The binder covers a largely helical face of a carrier domain-containing protein from Cytophagales, where a strip of hydrophobic side chains runs between acidic ones. No experiment stands behind the structures or binding outcomes described here; all are computed predictions.

Target sequence: MITHKTNSLRQNIAQLIQQQKGIRTSRILTQSFEQLGFDLVDLIDIILAVEHKFEVTIPDEVPLNSVDDFVSFIKGEGAAAPLAVH

Starting minibinder sequence: MKRRSSFSLSLDIEIGKDFIRIRVRFRTRDGTRIEFEAEFSKKSSKAEALRFLKKIFYPARRYAGEPFFKELFIIFRRILRAYEDFRRRISR

Backbone model:
């Protein structure tokens, strides 16, 4: 049986960021990446780790200021209806 | 009215059998040319690659405008992705 909770994605991403940067997940879940002190290189490292783990490609124009922005992007990819081609 | 001088940013990636070499060149608005180069092998770590990017980023900040930072972001993503692809290839 597979049980999914809405918060499990958010926590999985926070744990990934903790593994990459050594910051406690409680801070990651409550503060923006700017508040956490991430520079551009730190953000790029995190983006690529998320892309790899979740097998997605995040476009350059997507704003990623917090864990919730990652959650919103991935939920849009994973929960989205079939591709609409135009 | 005089226009501002342009800046430019270029990326060269050379992939060999046992190495990846990355060269980043940019010209500042005052015309100074700045070049960064690094070579990584199977003995290199991801931390070394990240330090290389930070070595470029911090001096580049003083020449920053919004278009420059967007270009740097795109190039840095390309560099780190190429490095990780190289690492996966040589670990097989």
């Amino acid at each position: 049986m597979i049980t999914h909770k809405t918060n499990s994605l958010r926590q999985n991403i926070a744990q990934l960021i903790q593994q990459q940067k050594g910051i406690r997940t409680s801070r990651i879940l409550t503060q923006s990446f700017e508040q956490l002190g991430f520079d551009l290189v730190d953000l790029i490292d995190i983006i690529l780790a998320v892309e790899h783990k979740f097998e997605v490609t995040i476009p350059d124009e997507v704003p990623l200021n917090s864990v919730d922005d990652f959650v919103s992007f991935i939920k849009g990819e994973g929960a989205a209806a079939p591709l609409a081609v135009h | 009215m005089k226009r501002r001088s342009s800046f430019s940013l270029s990326l060269d990636i050379e992939i060999g059998k046992d190495f990846i070499r990355i060269r980043v060149r940019f010209r500042t608005r005052d015309g100074t040319r700045i070049e960064f180069e690094a070579e990584f092998s199977k003995k290199s770590s991801k931390a070394e690659a990240l330090r290389f990017l930070k070595k470029i980023f911090y001096p580049a900040r003083r020449y920053a405008g919004e278009p420059f930072f967007k270009e740097l972001f795109i190039i840095f993503r390309r560099i780190l992705r190429a490095y990780e692809d190289f690492r996966r290839r040589i670990s097989r």

The target's strip consists of L40, V41, I44, I47 and L48, bordered by D42, D45 and E51 and by the loop residues D39 and D60. Two binder helices lie across it. Every substitution is in the binder, and each mutant is built from and compared with the working design, the best so far.

## Mutant 1: L72V, F73Y, R77A

On helix 2, L72 grazes target L40, while F73 rests against target L40, I44, I47 and D60. R77 touches target I44, forms salt bridges with E51 and D60, and hydrogen-bonds to the I58 backbone. This mutant is predicted to bind far more weakly than the starting design. No reliable complex emerges. Alanine cannot supply arginine's polar links, but the three effects cannot be separated.

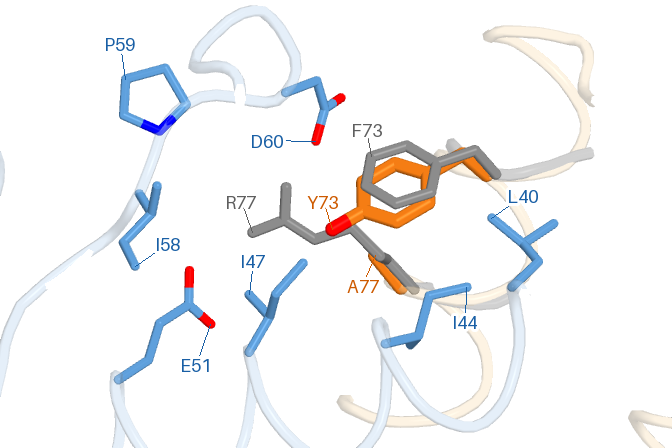
R77A and F73Y overlaid on the earlier pose near target L40, I44, E51 and D60, with old side chains gray, new ones orange and target residues blue. These views use one predicted model apiece and draw its polar contacts as dashes; the discussion ignores those that don't recur across predictions.

## Mutant 2: K46M, L80K

K46, on helix 1, forms a salt bridge with target D45; L80, on helix 2, lies against target I44, D45 and L48. With these substitutions, the binder's modelled hold loosens greatly. Its placement becomes uncertain. Removing a charge pair could hurt, as could putting a charge against hydrophobic side chains.

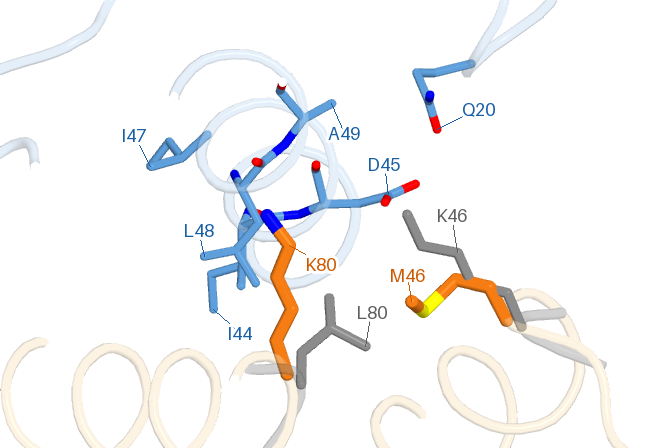
L80K and K46M overlaid on the earlier pose near target I44, D45 and L48.

## Mutant 3: L50W

L50, on helix 1, touches target V41 and D45. The computed result for binding is a large loss relative to the working design. No dependable pose is found, perhaps because tryptophan's double ring is too bulky for this spot.

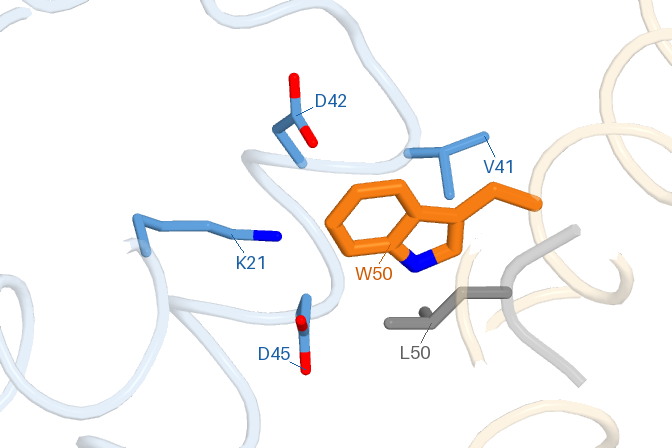
L50W beside target V41, D42 and D45.

## Mutant 4: K46V

K46, the partner of target D45, now changes alone. If valine is introduced, the predicted verdict is severe impairment. The binder has no clear placement. Short, nonpolar valine offers the carboxylate neither a charge nor a hydrogen bond, which suggests that a polar link here matters.

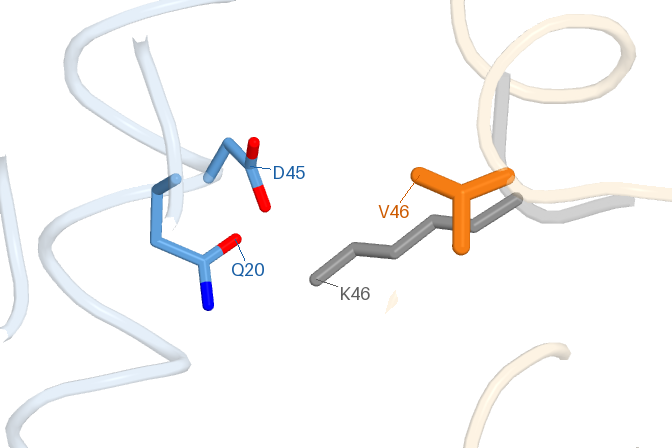
K46V overlaid on the earlier pose near target Q20 and D45.

## Mutant 5: K46E, F57A, F76K

Besides K46's bridge to target D45, this changes F57 (helix 1), against target D39 and L40, and F76 (helix 2), against target V41 and I44. Binding is expected to be much weaker. The complex is not reliably modelled. Glutamate may repel D45, and losing two rings may strip away hydrophobic contact.

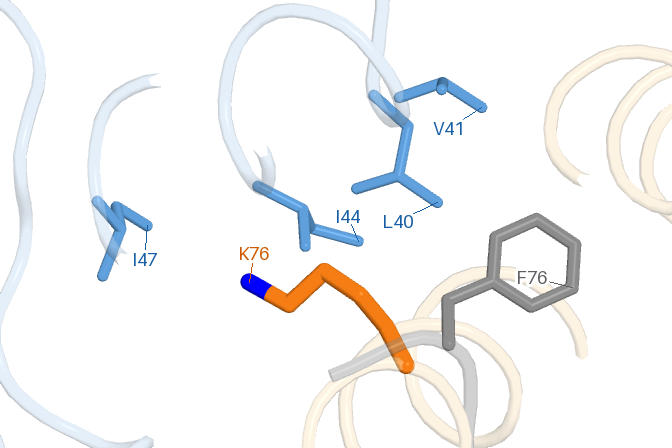
F76K overlaid on the earlier pose near target L40, V41 and I44.

## Mutant 6: K46R, F76E, R77Y

K46 pairs with target D45, F76 covers target V41 and I44, and R77 bridges target E51 and D60. With all three replaced, the predicted grip slackens sharply. No trustworthy pose remains. Arginine preserves the charge at 46, so the likelier culprits are an acid facing the hydrophobic strip and the lost charge at 77.

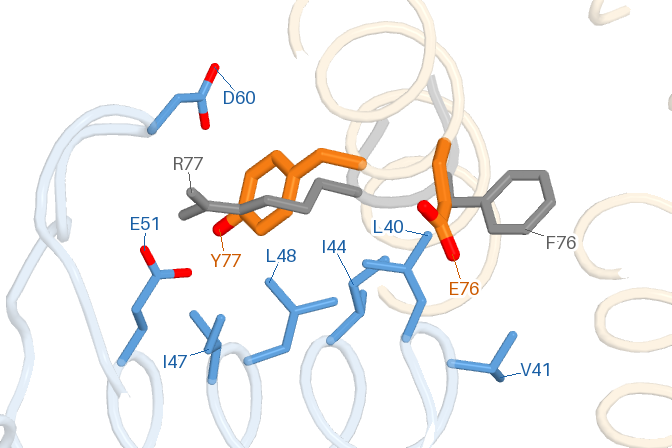
R77Y and F76E overlaid on the earlier pose near target V41, I44, E51 and D60.

## Mutant 7: L50F, F73L, L80I

L50, F73 and L80 together span the target's strip, from L40 and V41 to L48. The result is a large predicted loss of binding. The docking is unresolved. All three replacements remain hydrophobic, so shape probably matters at one or more of these positions.

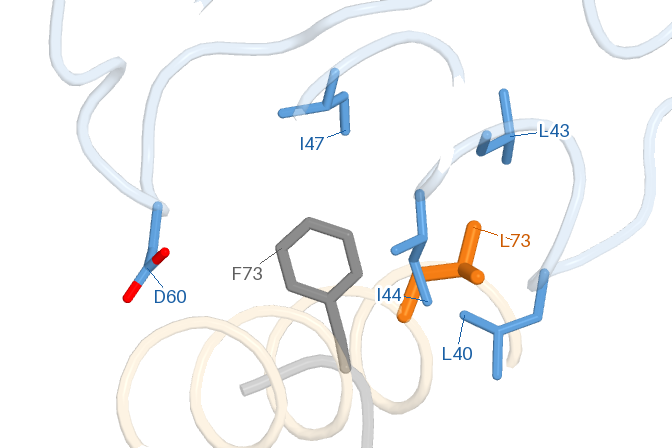
F73L beside target L40, I44, I47 and D60.

## Mutant 8: L80E

L80 sits against target I44, D45 and L48. With glutamate there, the computed verdict on binding is heavy impairment. No convincing complex forms. A carboxylate is probably ill suited both to the hydrophobic pair and to the negative charge of D45.

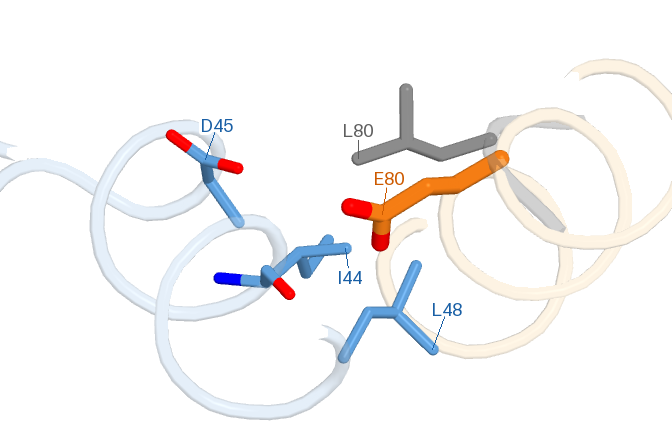
L80E overlaid on the earlier pose near target I44, D45 and L48.

## Mutant 9: L72Q

L72 makes only glancing contact with target L40. The glutamine mutant is expected to bind far more weakly than the working design. Its pose is uncertain, and so slight a contact does not explain the size of the effect.

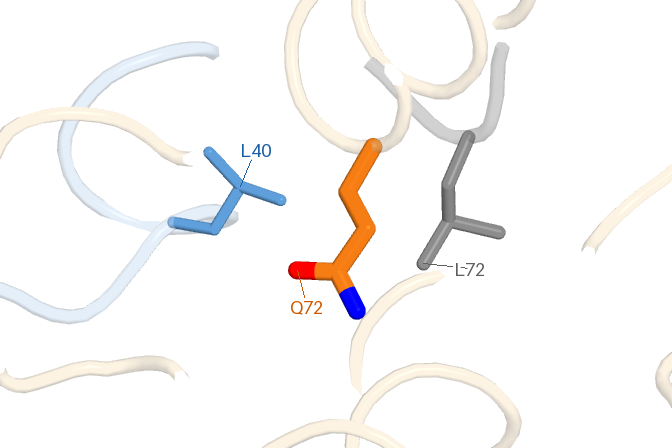
L72Q beside target L40.

## Mutant 10: R77K

R77 touches target I44 and links to E51, D60 and the I58 backbone. With lysine, the modelled hold tightens greatly. K77 keeps all those interactions and also lies against target L48. Its slimmer tip may fit better between the acids while its hydrocarbon stem settles onto the strip. R77K is carried into the working design.

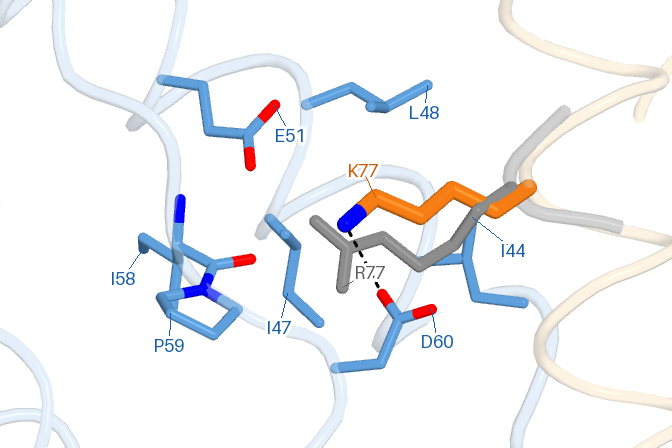
R77K beside target I44, L48, E51, I58 and D60.

## Mutant 11: K70F

K70, on helix 2, has no lasting contact with the target. The predicted result for binding is rough parity with the working design. F70 reaches target D60, as does binder I74, and binder F76 touches target L40. These additions apparently contribute little, so the working design keeps K70.

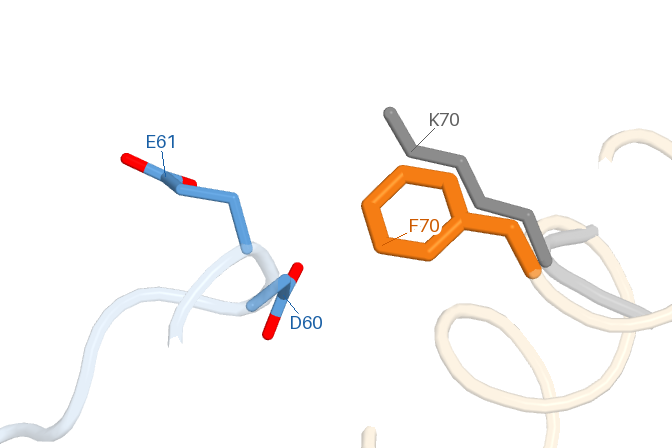
K70F beside target D60 and E61.

## Mutant 12: L80M

L80 contacts target I44, D45 and L48. If methionine is introduced, the predicted verdict is severe impairment. M80 retains I44 and L48 but not D45. Binder F76 gains target L40, yet binder F73 loses target D60, and binder K77 loses both target L48 and its salt bridge to E51. The longer, unbranched side chain may shift how helix 2 sits, disturbing its neighbours.

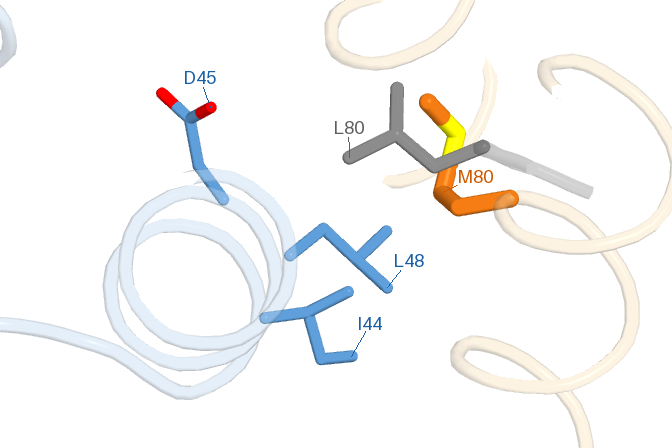
L80M beside target I44, D45 and L48.

## Mutant 13: F73M, F76Y, K77R

F73 and F76 cover the target's strip around I44, while K77 touches target I44 and L48 and bridges E51 and D60. This mutant is expected to bind much more weakly. No firm pose is obtained. Restoring arginine undoes an earlier gain and probably contributes; the other two effects remain unknown.

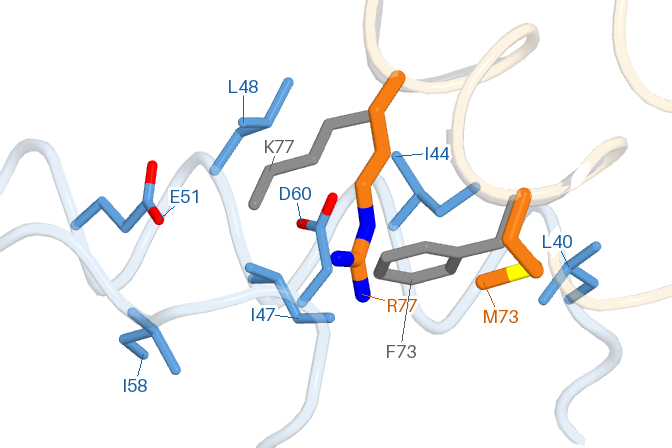
K77R and F73M overlaid on the earlier pose near target I44, L48, E51 and D60.

## Mutant 14: L50E, L72M, L80F

L50 touches target V41 and D45, L72 now rests on target L40, and L80 meets target I44, D45 and L48. With these substitutions, the computed hold loosens drastically. The binder cannot be placed reliably. Glutamate may repel D45, and phenylalanine may crowd the space that leucine fills.

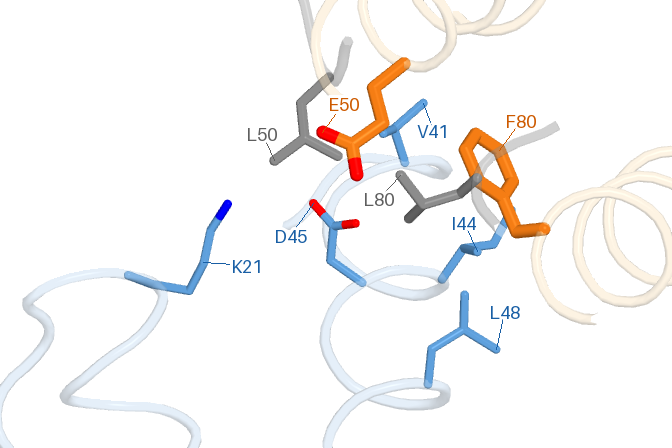
L80F and L50E beside target V41, I44, D45 and L48.

## Mutant 15: F73H, L80F, R81K

F73 and L80 lie on either side of target I44, and R81, also on helix 2, touches target L48 and bridges E51. The result is a large loss in predicted binding. The pose is again doubtful. A polar ring at 73 or extra bulk at 80 could be responsible, so little is learned about lysine at 81.

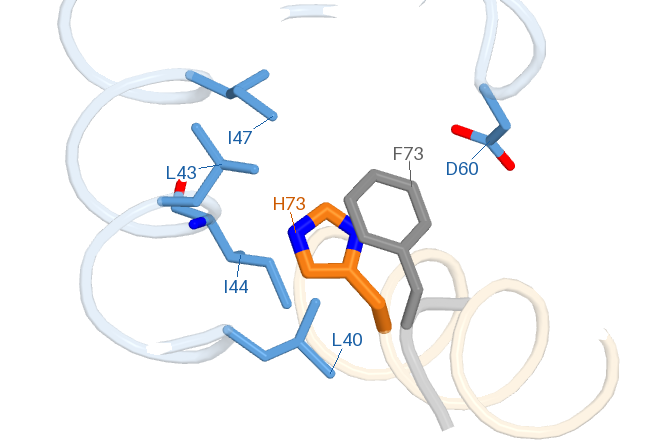
F73H overlaid on the earlier pose near target L40, I44 and I47.

## Mutant 16: K54R, F76L

K54, on helix 1, bridges target D39 and D42 and touches V41; F76 covers target V41 and I44. If both are replaced, the predicted verdict on binding is improvement. R54 keeps lysine's contacts, though it approaches the like-charged target K21, and L76 touches only I44. Arginine's broad tip may serve two acids better, or leucine may fit more comfortably. Neither is tested alone, and both join the working design.

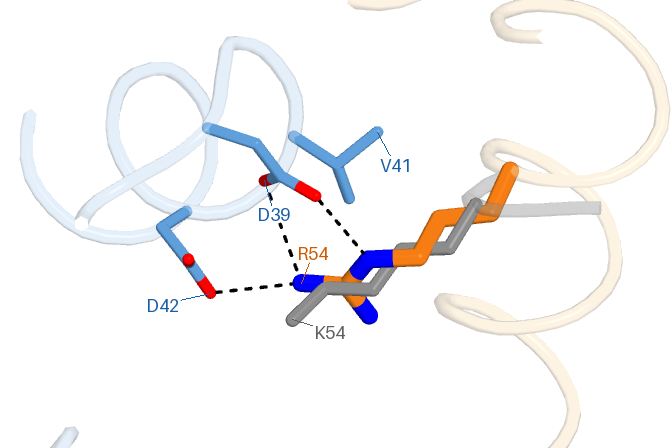
K54R beside target D39, V41 and D42.

## Mutant 17: K46H, K70F, I75A

K46 bridges target D45 and, in the working design, hydrogen-bonds to target Q20. K70 and I75, on helix 2, have no persistent target contacts. This mutant is predicted to bind more strongly. H46 gives up Q20 but hydrogen-bonds to D45 and rests against it, suggesting that a salt bridge is not essential. F70 meets target D60 and E61, while A75 makes no regular contact. Binder I74 gains target D60, and binder E84 gains target L48. K70F alone made little difference earlier, but credit cannot be assigned here. All three are carried forward.

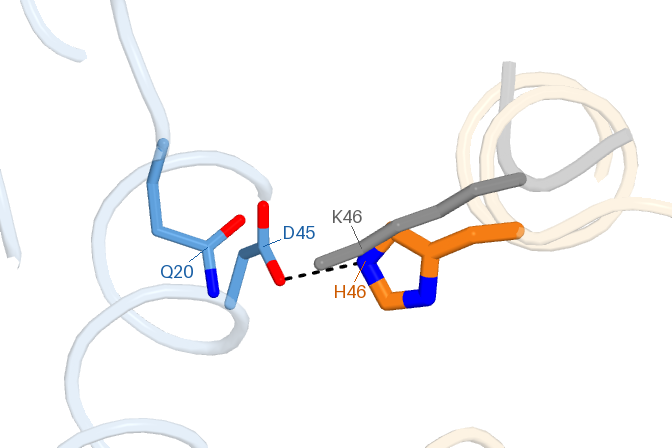
K46H beside target Q20 and D45.

## Mutant 18: E48D, E84L

Binder E48, on helix 1, has no stable target contact. E84, on helix 2, touches target L48 and sits near the like-charged D45. With these substitutions, the modelled hold loosens greatly. No credible pose results. The contacts do not explain this, since leucine should remove a repulsion and suit target L48.

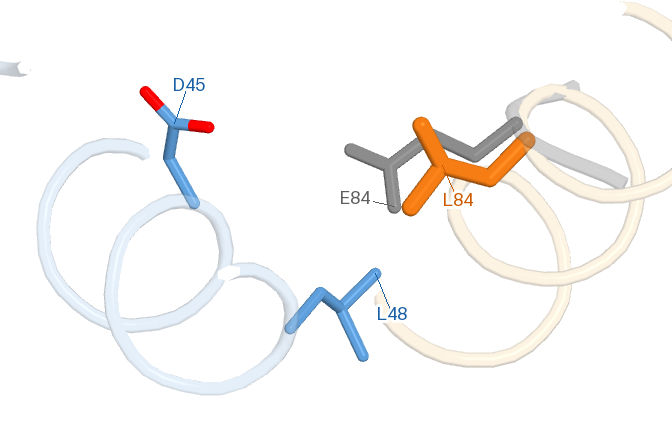
E84L overlaid on the earlier pose near target D45 and L48.

## The resulting design

The best design overall is mutant 17, carrying K46H, K54R, K70F, I75A, L76 in place of F76, and R77K. It has a confidently modelled interface and is predicted to bind far better than the start.

Final sequence: MKRRSSFSLSLDIEIGKDFIRIRVRFRTRDGTRIEFEAEFSKKSSHAEALRFLRKIFYPARRYAGEPFFFELFIALKRILRAYEDFRRRISR

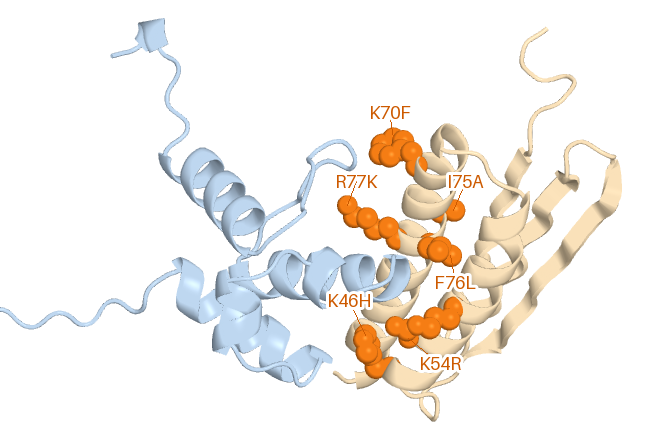
The whole final complex, with the target pale blue, the binder pale orange and side chains that differ from the start as orange spheres.

## What this target wants

The predictions favor closely fitted hydrophobic side chains over the target's strip: binder L50 and L53 on V41, F57 on L40, and F73, L76 and L80 around I44. Leucine looks particularly well suited to 80, where even methionine is costly.

Around the strip, they favor positive or hydrogen-bonding partners for the target's acids. The clearest case is lysine rather than arginine at binder 77, reaching target E51, D60 and the I58 backbone. Binder R54 serves target D39 and D42, Y58 serves D39, and R81 serves E51, though their individual contributions are untested. Binder 46 appears to need a polar partner for target D45, such as histidine or lysine.

The predictions argue against valine at binder 46, tryptophan at 50, glutamine at 72 and an acid at 80. They also caution against judging a substitution by its added contacts or retained hydrophobicity alone, since fit on this surface appears to matter just as much.